Client: The target is the bacterial CRISPR-associated endoribonuclease Cas2: MLVLVTYDVNTETEAGKARLRKIAKQCVNYGQRVQNSVFECMLDPTQYRLLKGILSEIMSENDSIRLYNLGDKASARIETLGKSKSYNPVDDFLSI

The starting nanobody, numbered sequentially along its chain, is: QVQLQESGGGLVQPGGSLRLSCAASGDGFDVIAVGWYRQAPGHQRELVAVKYYKAGEIYTESVKGRFTISRDNARKMVYLQMNSLKPEDTAVYYCNAVNLGDDDDPNDNDPYWGQGTQVTVSS

The predicted pose of the binder on its target:
């Protein structure tokens, strides 16, 4: 199943930036970073529970994570506008 | 750097029991999850069980009710109690740990893996 993971974190602090990097590293084990704080993960039900546990361990009490189960045919329902280049979790600056 | 060493594998008859142990050693040990994975010949490595610091435990469906993961934080030990063993459980079992360390540290090889211990269930 395709799961969309979104992470709301204050990256004005170094601690928040570090948590985002760690969250991104765990999510890309199962998929790709599609936006700065948005990940698409291909998971079976066991991997879904595993990932939820690890993300819960990393996030702070003031953060939030949303996981959207998009099902098995979700890729046909996703449209992208604008930039479609890969995202670097450490260096977000994009050249034009 | 964290090092993991498994022990307790062996040959056992169907319906038997084994207890696997995993000793953690090294510096910078800030582990948020520990687990056991297994790999049979010709198969991918698969999850067996994971134990989190806060989020509880996960078992793959084929081992629920038969296997129990536990940890001793004072001794830096992880255990897998395996009961009612079946021939399908034959595999190399790997201990695994996930660390909350700095992801920019070249010495932080998250996740950490042991070398494996063989479990053979055969009549």
């Amino acid at each position: 199943m395709l799961v969309l993971v979104t992470y709301d974190v204050n990256t004005e602090t170094e601690a928040g930036k570090a948590r985002l990097r760690k969250i991104a590293k765990q999510c890309v084990n199962y998929g790709q970073r599609v936006q700065n704080s948005v990940f698409e993960c291909m998971l079976d039900p066991t991997q879904y529970r595993l990932l939820k546990g690890i993300l819960s361990e990393i996030m702070s009490e003031n953060d939030s994570i949303r996981l959207y189960n998009l099902g098995d045919k979700a890729s046909a329902r996703i449209e992208t506008l604008g930039k479609s280049k890969s995202y670097n979790p450490v260096d977000d600056f994009l050249s034009i | 750097q964290v090092q993991l060493q498994e022990s307790g594998g062996g040959l056992v008859q169907p319906g038997g029991s084994l207890r696997l142990s995993c000793a953690a050693s090294g510096d910078g040990f800030d582990v948020i999850a520990v687990g056991w994975y297994r790999q049979a010949p010709g198969h991918q490595r698969e999850l067996v069980a994971v134990k989190y610091y806060k989020a509880g435990e996960i078992y793959t469906e084929s081992v629920k009710g038969r296997f129990t993961i536990s940890r001793d934080n004072a001794r830096k030990m992880v255990y897998l109690q395996m009961n009612s063993l079946k021939p399908e459980d034959t595999a190399v079992y790997y201990c695994n740990a996930v660390n909350l360390g700095d992801d920019d540290d070249p010495n932080d090889n998250d996740p950490y893996w042991g070398q494996g211990t063989q479990v053979t269930v055969s009549s």

Consultant: Every structure and binding outcome here comes from computation, not from experiment.

Client: What does Y52F+L100R+D108H do to the nanobody?

Consultant: It brings a large predicted gain and becomes the parent sequence. The start has no reliable pose, whereas F52 in CDR2 now rests on the target's helical residues L50, G53, I54 and E57. In CDR3, R100 hydrogen-bonds to the backbone of target E57, while H108 finds no lasting partner. Dropping the tyrosine hydroxyl plausibly suits this largely nonpolar patch, though the three changes share the credit.

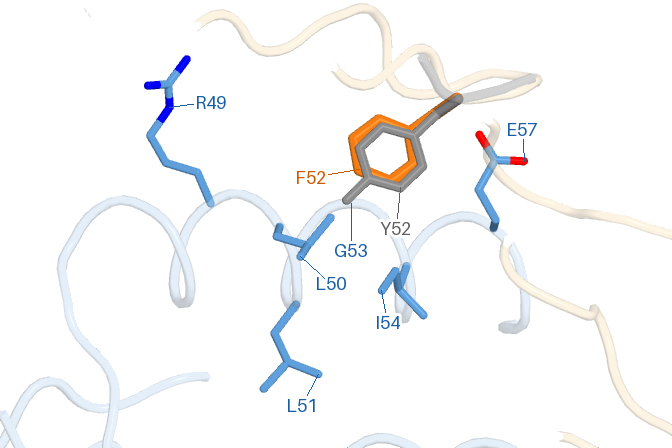
Y52F is shown by target R49, L50, L51, G53, I54 and E57, with the old side chain gray, the new one orange and target residues blue. In every panel, a dashed line is a polar contact in that particular model; the description keeps to bonds found in a majority of the models.

Client: How about Y53R+R100Y+D110W?

Consultant: That mutant scores below the parent sequence. R53 adds a salt bridge to target E57, and Y100 lies against target K22 and I58. But W110 only grazes target K25, where aspartate made a salt bridge, and binder I32 loses target I54 and I58. Those losses may outweigh the additions.

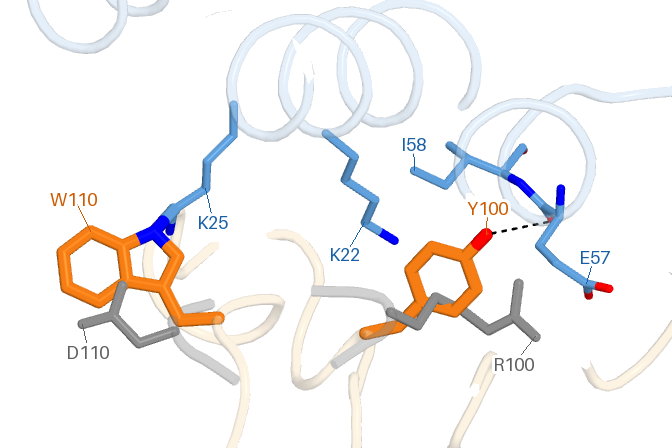
R100Y and D110W appear with target K22, K25, E57 and I58.

Client: What happens with G101R+D103Y+D105F in CDR3?

Consultant: A predicted loss. R101 hardly reaches target K22, much like the glycine. Y103 trades a salt bridge with K22 for packing on target K22, E57 and I58, and F105 newly meets target Q26, I54 and E57. The pose shifts, and despite new polar contacts elsewhere, binder I32 loses its packing. The aromatics seem to compete for the surface I32 occupied.

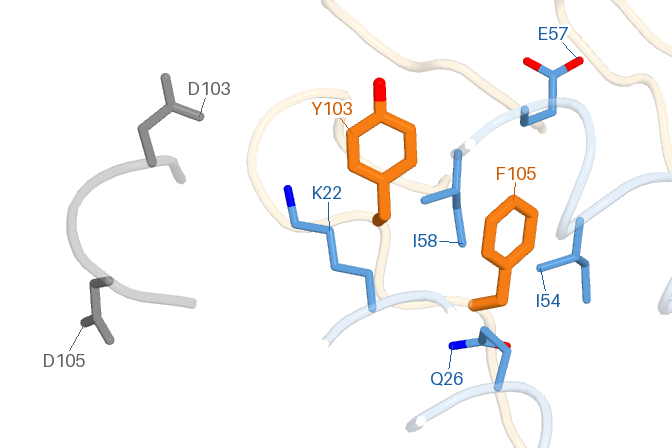
D103Y and D105F are drawn by target K22, Q26, I54, E57 and I58, with the old binder superimposed on the new pose.

Client: And R100Q+G101E+P106Y?

Consultant: It ranks below the parent sequence. Q100 bonds through its backbone to target K22 but lacks arginine's hydrogen bond to target E57. E101 remains marginal, and Y106 gains packing on target K25. Meanwhile, binder D103 and D110 lose their salt bridges to K22 and K25, so weaker charge pairing is a likely cost.

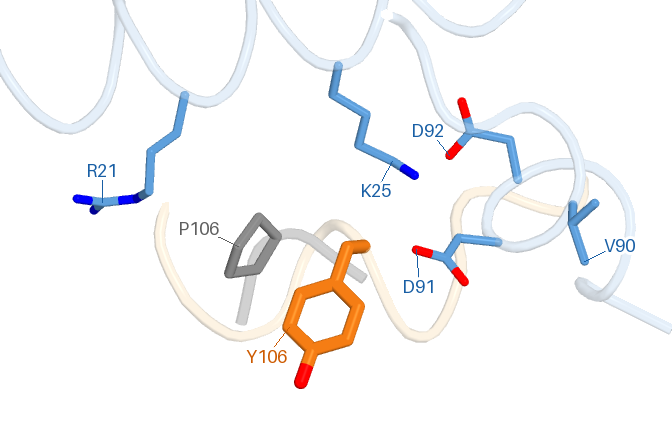
P106Y is shown with target R21, K25, V90, D91 and D92.

Client: Where does F52S+Y53N+D110Y land?

Consultant: Far below the parent sequence, with no dependable pose. Serine cannot cover the patch that F52 fills, and tyrosine lacks the charge that pairs D110 with target K25. Y53 bonded to target E57 through its backbone, which asparagine could do in principle. I suspect the lost ring at 52, but it isn't isolated.

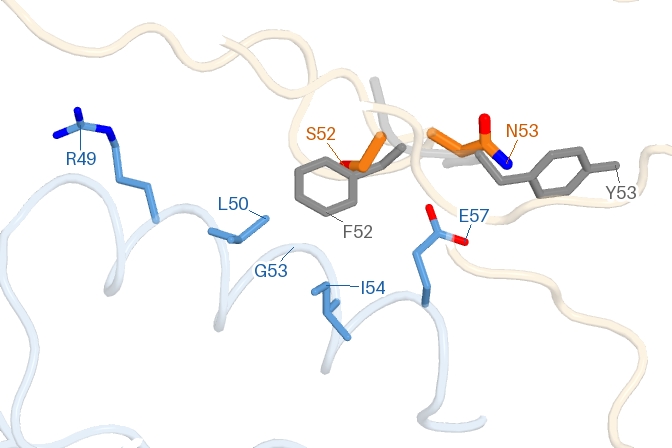
F52S and Y53N appear beside target R49, L50, G53, I54 and E57.

Client: What about Y53T+A55R+R100L?

Consultant: The prediction is a loss. T53 only brushes target E57, losing the backbone hydrogen bond, while R55 keeps its own and adds packing on target S56. L100 lies on target K22 and I58, but its side chain cannot hydrogen-bond to E57 as arginine's did. The salt bridges from binder D103 and D110 also disappear, and the added packing apparently doesn't compensate.

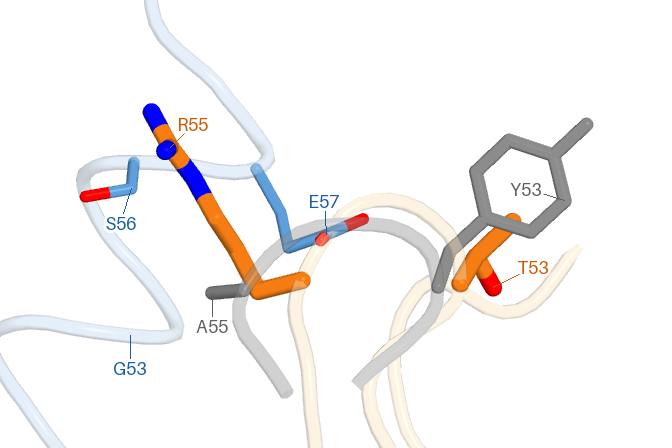
A55R and Y53T are drawn with target G53, S56 and E57.

Client: How does D105S+H108E+N109D fare?

Consultant: It scores about level, so the parent sequence stays. Binder positions 105 and 108 have no consistent contact before or after, and D109 leans on target K25 just as asparagine did. Placing an acid near that lysine doesn't automatically create a salt bridge.

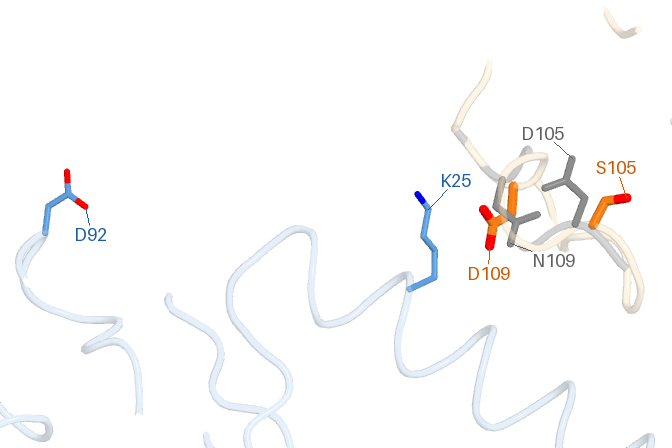
N109D and D105S are shown with target K25 and D92.

Client: What comes of I32N+I58Y+P106Q?

Consultant: A large predicted loss, leaving no trustworthy pose. In the parent sequence, I32 in CDR1 covers target I54, E57 and I58, while the binder's own I58 in CDR2 sits on target R49 and L50. P106 hardly contacts target R21. Making one aliphatic contact polar and the other bulkier probably undermines the hydrophobic fit.

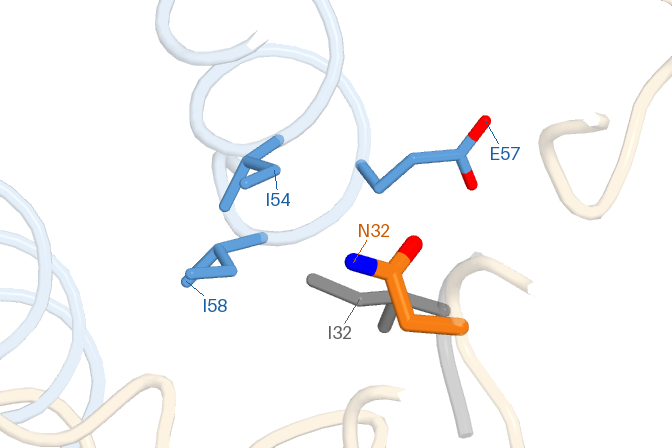
I32N appears by target I54, E57 and I58, with the mutant overlaid on the earlier pose.

Client: And Y59D+N99S?

Consultant: No appreciable change is predicted, and neither is carried forward. Binder position 59 only skims target R49, and position 99 only skims target Q26, with either residue. Both seem peripheral enough to tolerate these smaller polar side chains.

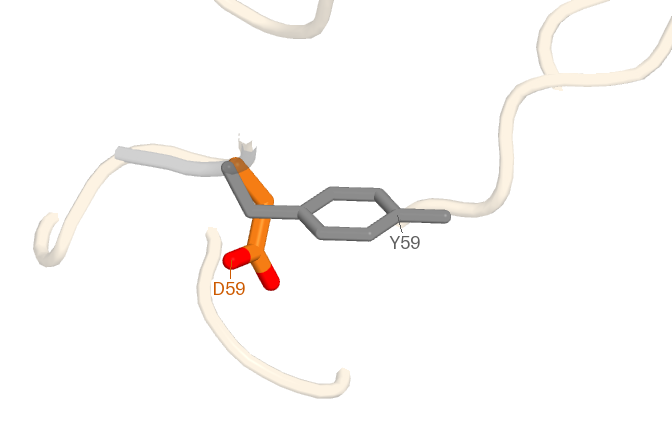
Y59D is shown with no target residue near enough to draw.

Client: What does F52N+I58V+D105N give?

Consultant: This mutant scores far below the parent sequence and has no convincing pose. Asparagine puts a small polar group where F52 covered target L50 and I54, and valine shortens the side chain facing target R49 and L50. D105 had no stable contact, so the CDR2 changes are the likelier causes.

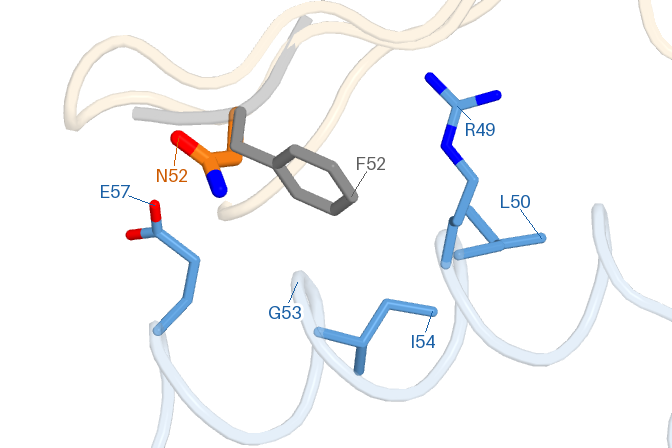
F52N is drawn by target R49, L50, G53, I54 and E57, with the mutant placed on the earlier pose.

Client: How about I32V+F52L+A55Y?

Consultant: The predicted loss is large. V32 keeps only target E57, giving up target I54 and I58. L52 retains target G53 and I54 but loses L50 and E57. Y55 adds packing on target S56 and E57, yet binder L47 leaves target T46 and the D110 salt bridge goes. Hydrophobicity alone seems insufficient at 32 and 52; size and shape probably count too.

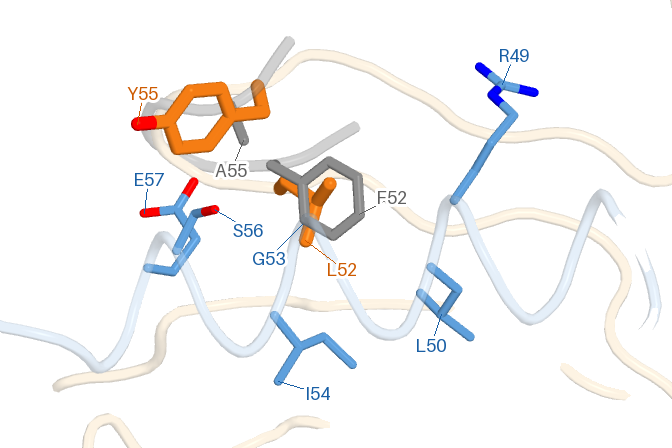
F52L and A55Y appear with target R49, L50, G53, I54, S56 and E57.

Client: What happens with I58R+N99R?

Consultant: It falls far below the parent sequence and adopts a different pose. Binder position 58 leaves target R49 and L50 for target I96, and R99 loses even the faint contact with target Q26. Arginine is plausibly a poor match for a site made of a leucine and another positive charge.

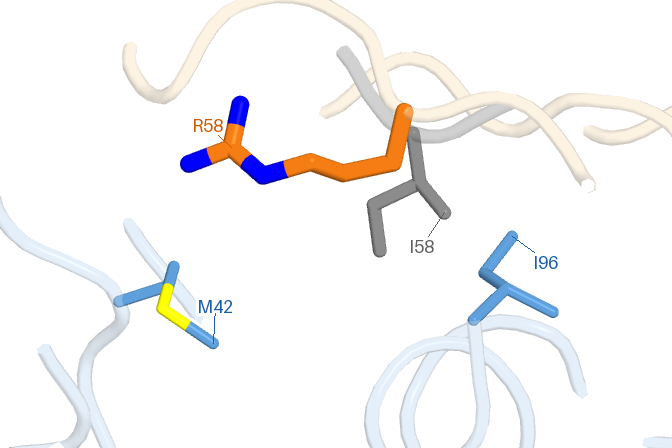
I58R is shown near target M42 and I96, with the old binder aligned to the new pose.

Client: And A33L+Y53T?

Consultant: That gives a predicted gain and becomes the parent sequence. In CDR1, L33 reaches target I54, where alanine had no steady contact. T53 preserves the backbone hydrogen bond to target E57. Binder R100 adds a salt bridge to E57, and G101 a backbone hydrogen bond to target K22. The extra hydrophobic cover is a plausible cause, though A33L never appears alone.

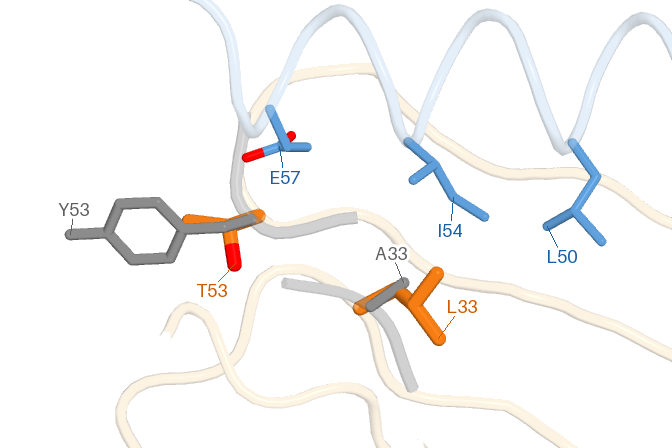
Y53T and A33L are drawn with target L50, I54 and E57.

Client: What does I58L+V98L+H108D do?

Consultant: It scores above the parent sequence and replaces it. L58 maintains the packing on target R49 and L50, while the longer L98 in CDR3 newly reaches target I54. Unlike histidine, the restored D108 lies against target K22 and bonds through its backbone to K25. Binder D103 and N109 add backbone hydrogen bonds to target R21 and Q26, although R100 loses its salt bridge. Fuller packing and a better-seated CDR3 may both contribute.

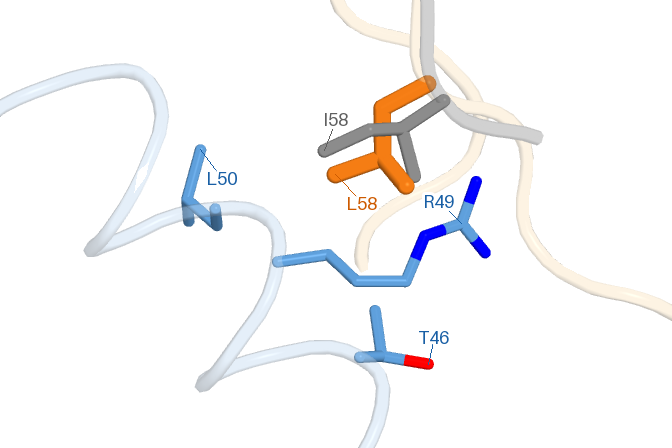
I58L appears beside target T46, R49 and L50.

Client: What about V34M+D108E?

Consultant: The score is essentially unchanged, so the parent sequence stands. Binder position 34 stays out of contact. E108 keeps aspartate's contacts and adds a salt bridge to target R21, and R100 regains its bridge to target E57, while binder L47 loses target L50. The contacts don't clearly explain why two extra salt bridges earn nothing.

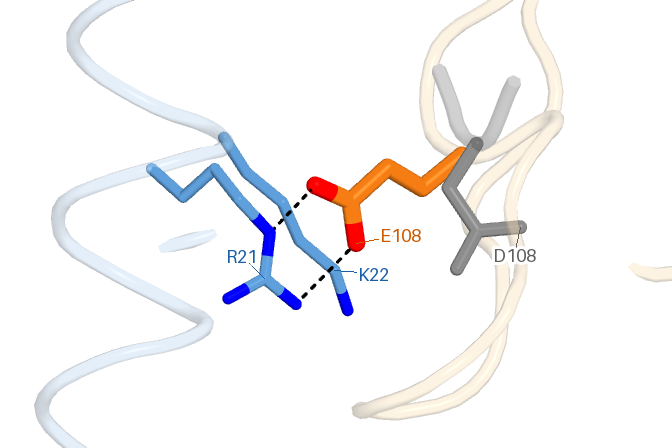
D108E is shown with target R21 and K22.

Client: How does I32V+R100L+D104L compare?

Consultant: It is a predicted loss. V32 keeps target E57 but no longer reaches target I58. L100 packs on target K22 and I58 in place of arginine's hydrogen bonds to K22 and E57. L104 loses a marginal contact with target R21. The changes at 32 and 100 are the likelier costs, as every mutant altering I32 or R100 scores lower, though always alongside other changes.

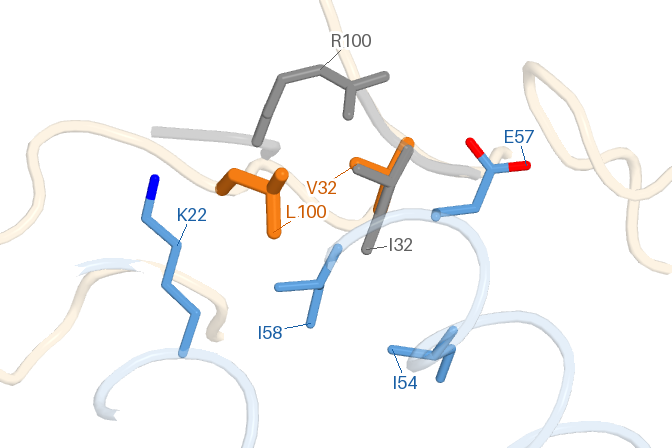
R100L and I32V are drawn by target K22, I54, E57 and I58.

Client: Which design is best overall?

Consultant: The one carrying A33L+Y52F+Y53T+I58L+V98L+L100R. It scores far above the start, with a moderately confident predicted interface. Its sequence is: QVQLQESGGGLVQPGGSLRLSCAASGDGFDVILVGWYRQAPGHQRELVAVKFTKAGELYTESVKGRFTISRDNARKMVYLQMNSLKPEDTAVYYCNALNRGDDDDPNDNDPYWGQGTQVTVSS

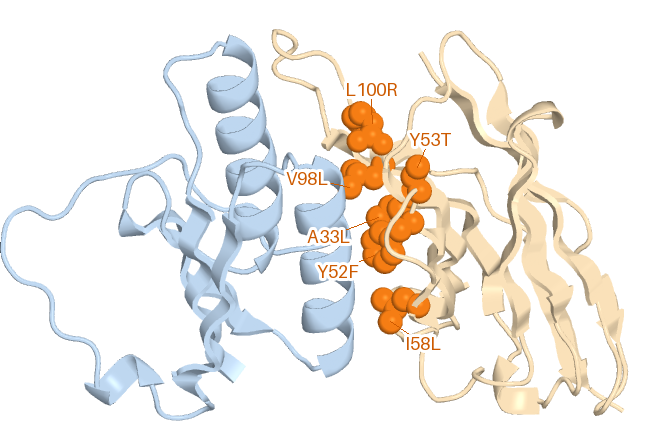
The whole final complex is shown with the target pale blue, the binder pale orange and the side chains that differ from the start as orange spheres.

Client: So what does this target want from a binder?

Consultant: The predictions favor well-fitted hydrophobic cover for the target's helical patch at L50, I54 and I58. On the binder, that means phenylalanine at 52, isoleucine at 32, leucines at 33 and 98, and leucine or isoleucine at 58, supported by L47 and V50.

Around that core, they favor hydrogen bonds to target E57 from the backbone of binder residues 53 to 55 and from arginine at 100. CDR3 lines the target's basic R21, K22 and K25, with D110 forming a salt bridge and D103, D108 and N109 supplying packing and backbone bonds. Glutamate also serves at 108.

Since the changes come in groups, individual preferences remain inferences. Still, the predictions argue against smaller or polar residues at 32 and 52, arginine or tyrosine at 58, replacing R100, and aromatics that displace the CDR3 aspartates at 103 and 110. Extra contacts at the rim don't appear to make up for a weakened core.